Nanobody design against a YdhG-like protein

The target was a YdhG-like domain-containing protein from Mycoplasmatota: MNDVDLFLTELTPEAAARLSAILAHMRANHPELRDGLYYGMPAWRIGKYDFIAFSFHAAHYTLHTLDFDFLETIRARHPKAKFGKGSYRIKYQDEPASAELPMILDDLVRRMPLR

The starting nanobody, numbered sequentially along its chain, was: QVQLVETGGGLVQPGGSLKLSCAASGSTSSISGVGWYRQAPGKQRELVATMNSRGISSSEDSVKGRFTISRDNAKNTVYLQMNSLKPEDTAVYYCNALSILGDFKMYWGQGTQVTVSS

This is the structural model for those sequences.
């Protein structure tokens, strides 16, 4: 049981369901990337300075990345969602946004050599 | 605008201990997490340990159980307690701070040398 597996046991059921799905996807599709806790967040390092990380809050969870240009493409598809420069907030009740996340993660990993 | 300064490095015998300090100044309220990295001669910089503002910490397997990250918020200072030191721990140790709110940015100190040798 690694640090992220322990982190998972302390989440609310909604947050745990989302992190469990993210972990399953990343472990199955990107096994070369080791999940860990970086700065207290479940994360995958995807380059020298880049990583994909998630933080979990009461009503939403947040994707964090340094691929700012990629986040702008997501903003165009989700004009009502909240974005920071390197963050994308996904409400737990927004099931279509959560269902899109595996493809977003795959695209972020694929873009790593271009960064 | 965050500045980080590491102190506490030095020469120590195998099995010994050191406590590194990292003083943060500037816009420190924007920091969401802190970390320690190290770089041995001829090697890439590697992560050692991280901690967020709520005290959730993690360390790499090679140092787990021997190194502990901690902090003193009143002093804006981050620590790395290093116990049971080995020659392979010899490196320059760097303090790091992460801001993810608004401005996804990493800040680095200039490093402090730790040498573990007989």

Every structure and binding outcome described here was computed, not measured.

1. The first variant changed binder leucine 101 to glutamate and phenylalanine 104 to leucine, both in CDR3, and the predicted effect was positive. Position 101 made no steady contact either way. Phe104 had rested against target Phe51, His64 and Leu66; Leu104 gave up His64 but reached Gly86 and formed a backbone-to-backbone hydrogen bond with Lys85. The smaller side chain may have let the loop settle closer. This became the running best.

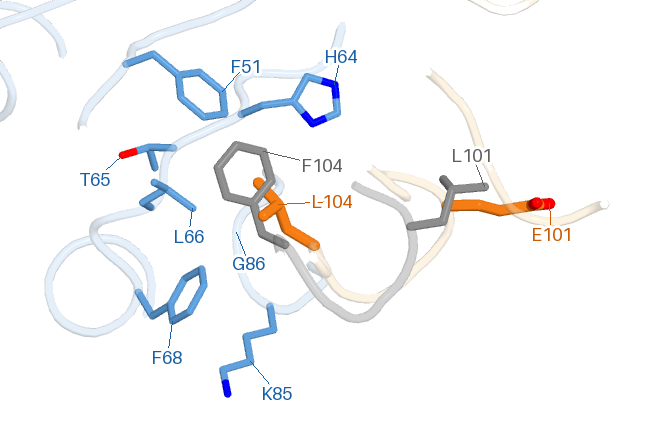
Leu101 to Glu and Phe104 to Leu near target Phe51, Leu66 and Lys85, with old side chains gray, new ones orange and target residues blue. In every panel, a dashed line is a polar contact in that particular model; the description keeps to bonds found in a majority of the models.

2. Swapping glycine 35 to phenylalanine (CDR1) and aspartate 103 to serine (CDR3) was expected to hurt badly, and no reliable complex emerged. Gly35 had grazed target Tyr39, perhaps leaving no room for a ring, while Asp103 had hydrogen-bonded to the backbone of target Lys85.

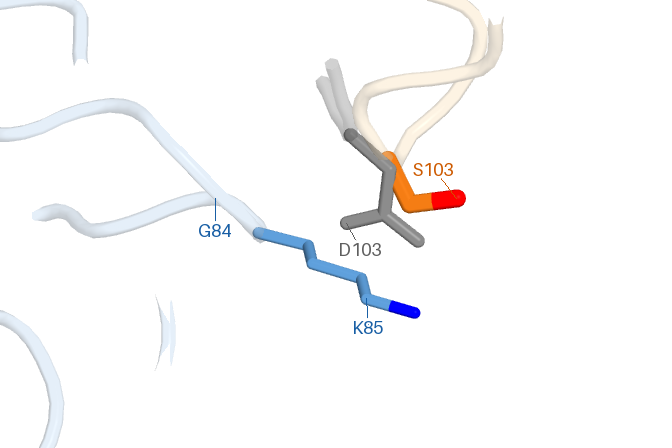
Asp103 to Ser, overlaid on the earlier pose, near target Gly84 and Lys85.

3. With serine 58 to isoleucine (CDR2) and aspartate 103 to glutamine, the modelled interaction got much weaker and the pose became uncertain. Ser58 had hydrogen-bonded to the backbone of target Leu37, which isoleucine's side chain cannot do. Asp103's bond to target Lys85 was also at stake.

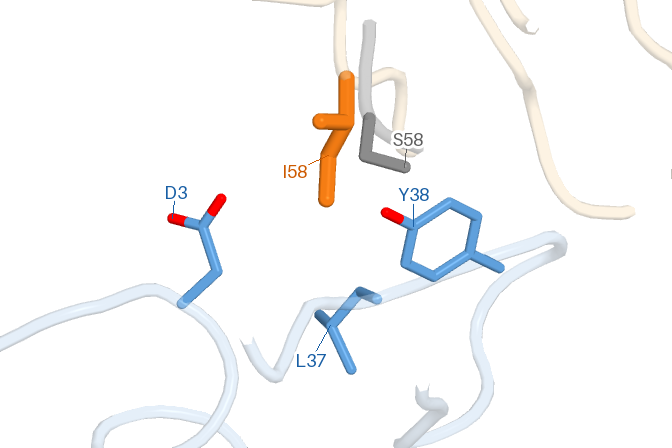
Ser58 to Ile near target Asp3, Leu37 and Tyr38.

4. Valine 34 to isoleucine (CDR1) with asparagine 96 to methionine (CDR3) made the nanobody far less likely to bind, by the model, which could not place it with confidence. Val34 had only brushed target Tyr39, whereas Asn96 had lain against it and hydrogen-bonded to it. Losing that polar partner was a plausible cause.

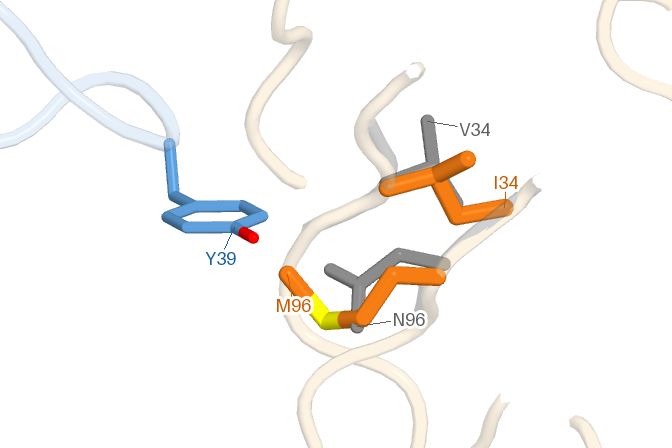
Val34 to Ile and Asn96 to Met, overlaid on the earlier pose, beside target Tyr39.

5. Changing isoleucine 56 to proline (CDR2) and leucine 98 to glycine (CDR3) was predicted to diminish binding sharply, leaving no dependable pose. Ile56 had covered target Gly40, and Leu98 the neighboring Tyr39. Both swaps probably removed nonpolar cover from this target loop, and both could have altered the binder's backbone.

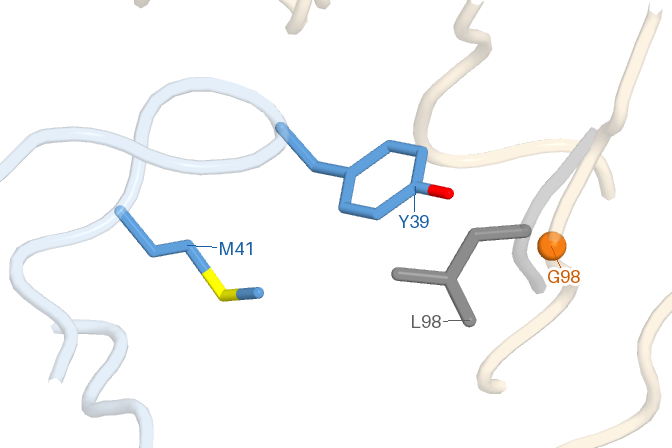
Leu98 to Gly, overlaid on the earlier pose, near target Tyr39 and Met41.

6. For serine 58 to glycine and isoleucine 100 to valine (CDR3), the predicted effect was negative. Gly58 lost the hydrogen bond to target Leu37 and hardly reached that residue. Val100 still met target His64, as Ile100 had, so the clearer loss was at position 58.

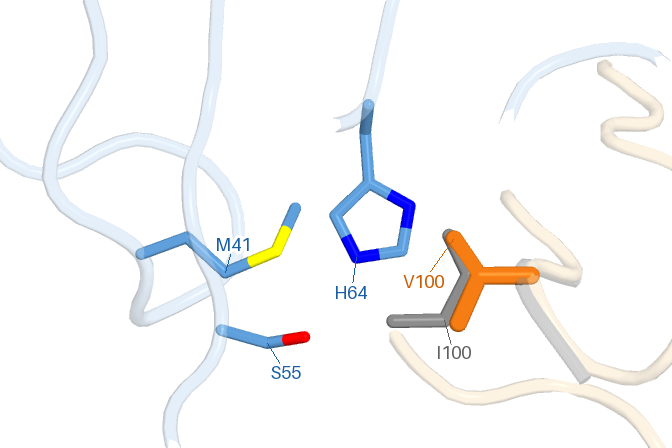
Ile100 to Val near target Met41, Ser55 and His64.

7. Two CDR2 swaps, threonine 50 to methionine and asparagine 52 to leucine, were expected to hurt greatly. Thr50 had sat against target Tyr38 and Tyr39, hydrogen-bonding to the latter's backbone, and Asn52 against Gly40. No convincing pose remained, perhaps because exposed target backbone needs compact polar neighbors.

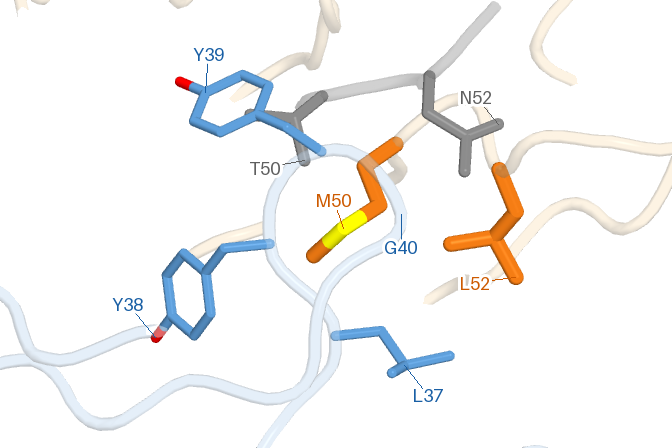
Thr50 to Met and Asn52 to Leu along target Leu37 to Gly40.

8. Asparagine 96 to glycine with leucine 104 to tyrosine left the modelled interaction far weaker, without a trustworthy pose. Glycine could not supply Asn96's hydrogen bond to target Tyr39. Tyrosine brought a hydroxyl where Leu104 had met target Phe51, Leu66 and Gly86, though ring size alone was an unlikely cause, since phenylalanine had fitted there.

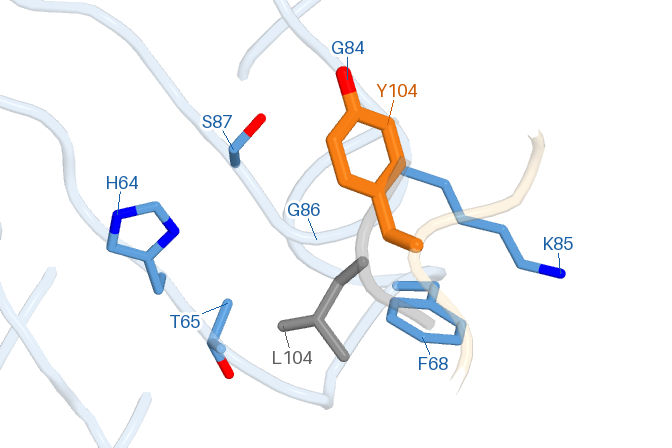
Leu104 to Tyr, overlaid on the earlier pose, near target His64, Phe68 and Lys85.

9. The variant with isoleucine 100 to leucine and aspartate 103 to tyrosine was less likely to bind, by the model. Leu100 kept the contact with target His64. Tyr103 still leaned on target Lys85 but lacked Asp103's hydrogen bond to its backbone, which may have been the cost.

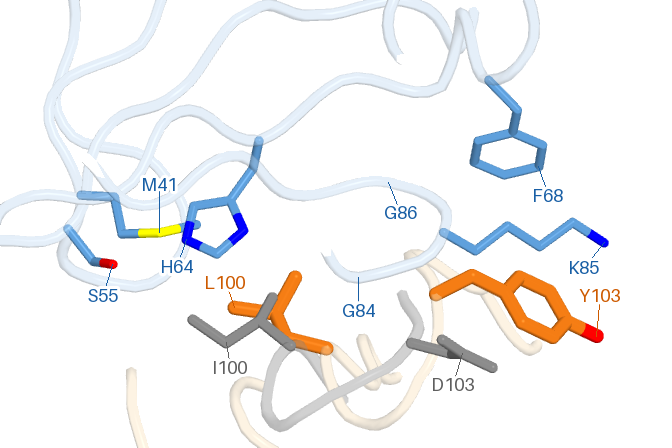
Ile100 to Leu and Asp103 to Tyr near target His64 and Lys85.

10. Serine 32 to aspartate (CDR1) with methionine 106 to glutamate (CDR3) was predicted to boost binding greatly. Position 32 had no steady contact before or after. Met106 had touched target Tyr39; Glu106 instead formed a salt bridge with Lys48 and both touched and hydrogen-bonded to Tyr49. Binder Tyr37 also gained a hydrogen bond to target Lys48, and binder Asn52 one to the Gly40 backbone, while Asp103 left target Lys85 and Leu47 left target Arg45. Pairing an acid with the lysine probably drove the gain, and this variant became the running best.

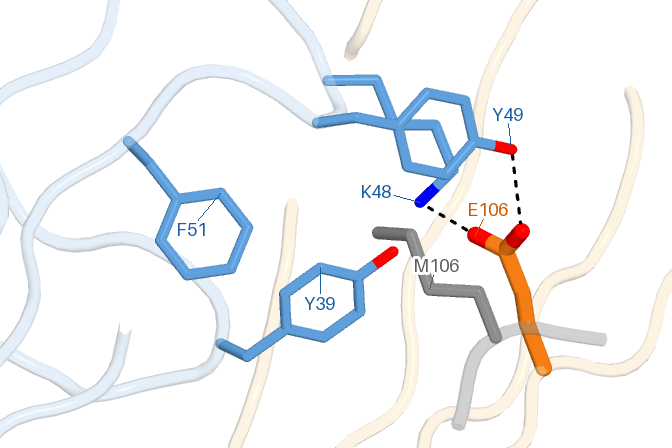
Met106 to Glu among target Tyr39, Lys48, Tyr49 and Phe51.

11. The predicted effect of glycine 33 to aspartate (CDR1) and leucine 104 to methionine was strongly negative, with no settled pose. Gly33 had skimmed target Tyr39, and Leu104 had by then lain against target Leu66, Phe68 and Lys85. A charge near the tyrosine or a more flexible chain at 104 could have been responsible.

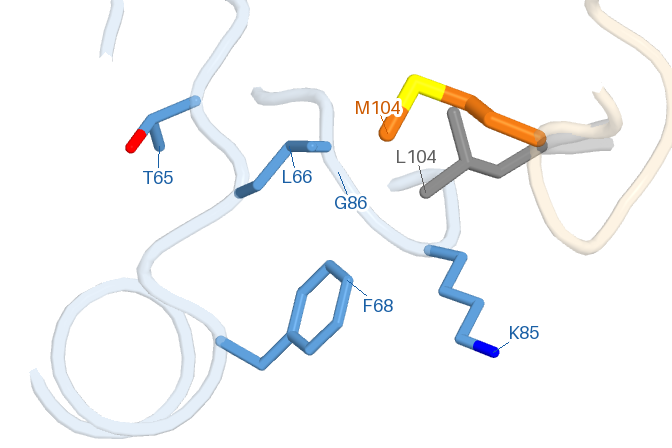
Leu104 to Met, overlaid on the earlier pose, near target Leu66, Phe68 and Lys85.

12. Asparagine 52 to histidine with glutamate 101 to glutamine was expected to hurt severely, and the complex could not be modelled reliably. In the running best, Asn52 hydrogen-bonded to the backbone of target Gly40, and Glu101 to target Ser55 and His57. A bulkier ring and a neutral amide may have served those partners poorly.

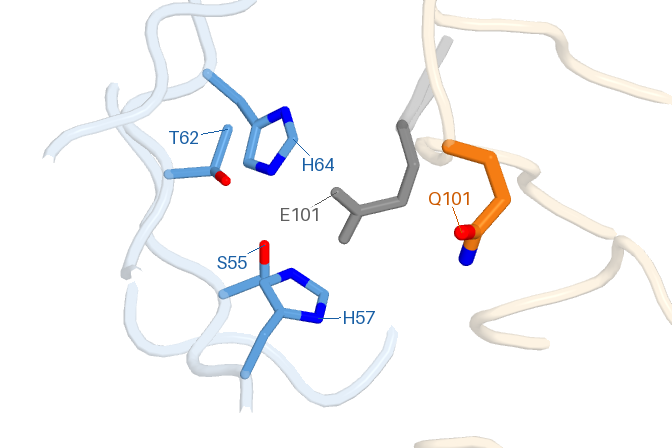
Glu101 to Gln near target Ser55, His57 and His64.

13. After isoleucine 100 to leucine and glutamate 106 to methionine, the modelled interaction got much weaker and the pose shifted. Leu100 kept target Met41 and His64 but lost Phe51. Met106 returned to target Tyr39, abandoning Lys48 and Tyr49. Binder Tyr37 also lost Lys48, and binder Lys64 its salt bridge with target Asp3. This supported a role for Glu106, although the swap at 100 may have contributed.

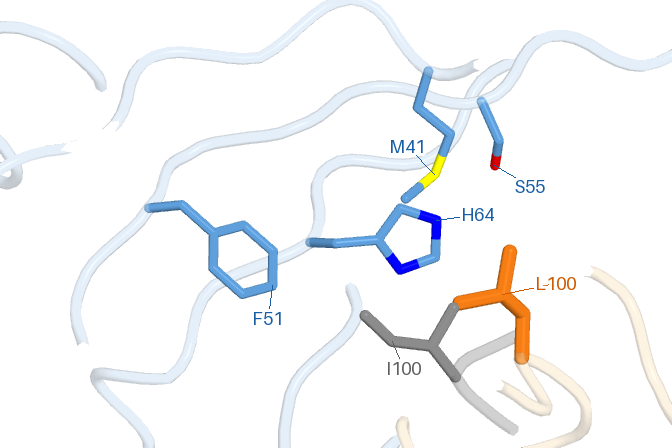
Ile100 to Leu near target Met41, Phe51 and His64.

14. Glycine 35 to arginine with glutamate 101 to isoleucine was predicted to diminish binding steeply, and no credible pose was found. As with phenylalanine earlier, a large side chain at 35 may have crowded target Tyr39. Isoleucine also could not make Glu101's hydrogen bonds to target Ser55 and His57.

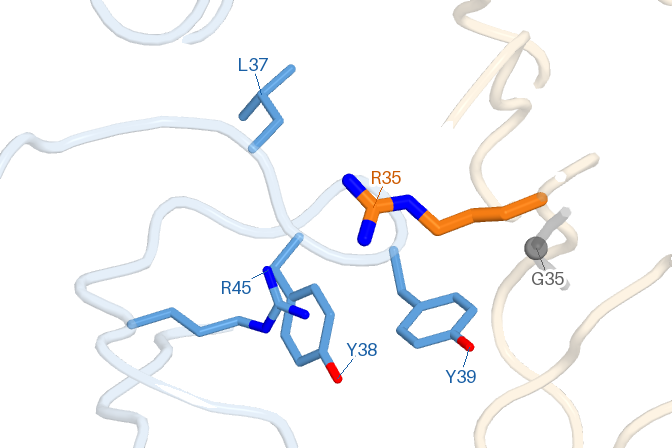
Gly35 to Arg near target Leu37, Tyr38, Tyr39 and Arg45.

15. With valine 34 to leucine and serine 58 to leucine, the nanobody was much less likely to bind, by the model, and its placement was uncertain. Val34 had been marginal to target Tyr39, so the likelier cause was again the loss of Ser58's hydrogen bond to target Leu37.

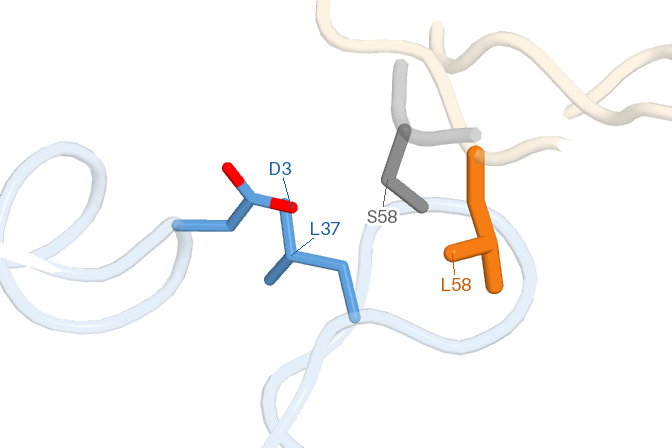
Ser58 to Leu near target Asp3 and Leu37.

16. Arginine 54 to lysine (CDR2) and aspartate 103 to tryptophan were together expected to help. Arg54 had made no steady contact, and Lys54 only grazed target Phe56. Asp103 had also been free, but Trp103 nestled among target Tyr38, Tyr39, Tyr49, Phe51 and Leu66, a largely aromatic patch suited to a broad indole ring. Binder Asn96 gained a hydrogen bond to target Lys48, while Ile100 left target Phe51 and His64, and Glu101 left target Ser55. The new packing apparently outweighed these losses, and the variant became the running best.

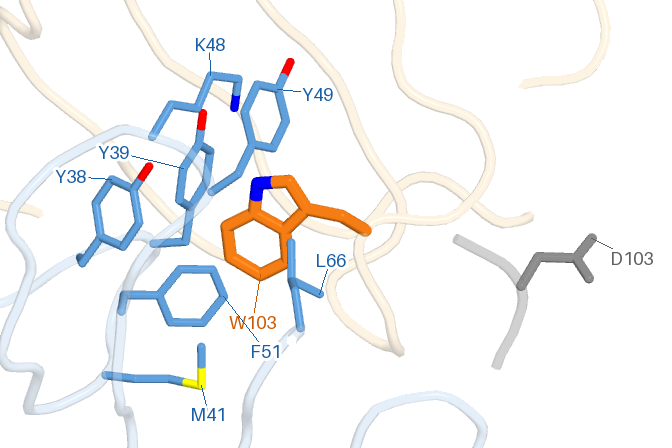
Asp103 to Trp, with the old binder overlaid on the new pose, among target Tyr38, Tyr39, Tyr49, Phe51 and Leu66.

17. For valine 34 to methionine and tryptophan 103 to aspartate, the predicted effect was negative. Met34 brushed target Tyr39 just as valine had. Asp103 made no steady contact, vacating the aromatic patch, and binder Ile100 and Glu101 regained their earlier partners. Since Lys54 remained, this pointed to tryptophan as the source of the previous gain, without strictly isolating it.

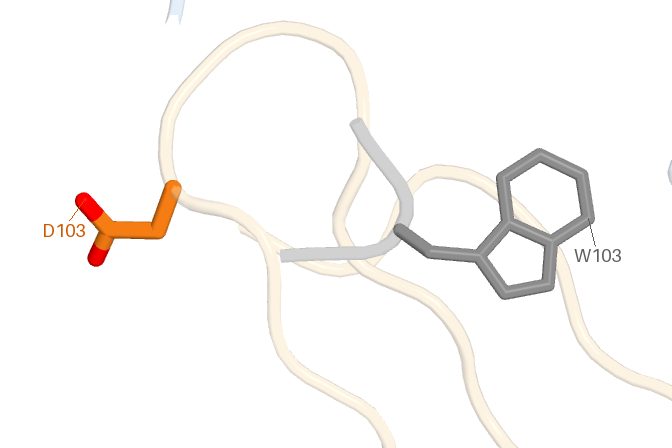
Trp103 to Asp, with the old binder overlaid on the new pose and no target residue close enough to draw.

The best design overall was variant 16, which carried Asp32, Lys54, Glu101, Trp103, Leu104 and Glu106. It had a confidently modelled interface and was far more likely to bind than the starting nanobody, by the model. Its sequence was: QVQLVETGGGLVQPGGSLKLSCAASGSTSSIDGVGWYRQAPGKQRELVATMNSKGISSSEDSVKGRFTISRDNAKNTVYLQMNSLKPEDTAVYYCNALSIEGWLKEYWGQGTQVTVSS

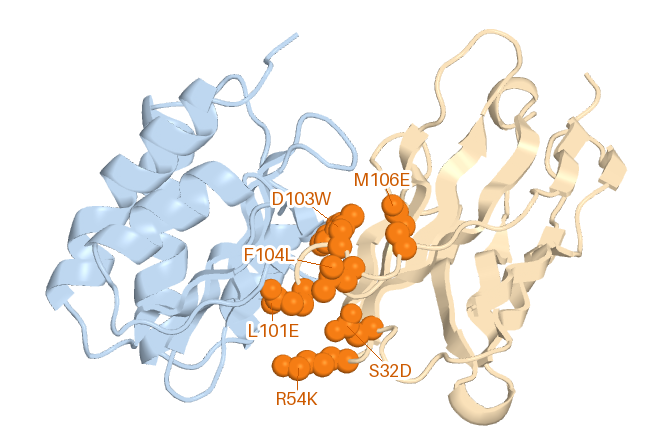
The final complex, with the target pale blue, the binder pale orange and side chains that differ from the start as orange spheres.

The predictions favored a binder built around the target's Leu37 to Gly40 stretch, especially Tyr39. Compact polar residues at binder positions 50, 52 and 58 hydrogen-bonded to that backbone, Tyr37 and Asn96 bonded to Tyr39 itself, and Ile56, Leu98 and Ile100 supplied nonpolar cover. The gains were most plausibly due to an acid at 106 facing target Lys48 and Tyr49, a tryptophan at 103 filling the aromatic patch, and leucine at 104. Binder Glu101 finished hydrogen-bonded to the target's Lys85 to Ser87 segment, and framework Glu60, Asp61 and Lys64 paired with target Arg45, Arg34 and Asp3, respectively.

The predictions disfavored replacing binder Gly33 or Gly35 with larger residues, removing the polar groups at 50, 52, 58 or 96, and giving up Glu106 or Trp103. Because every swap was made alongside another, these preferences remained inferences for any single position.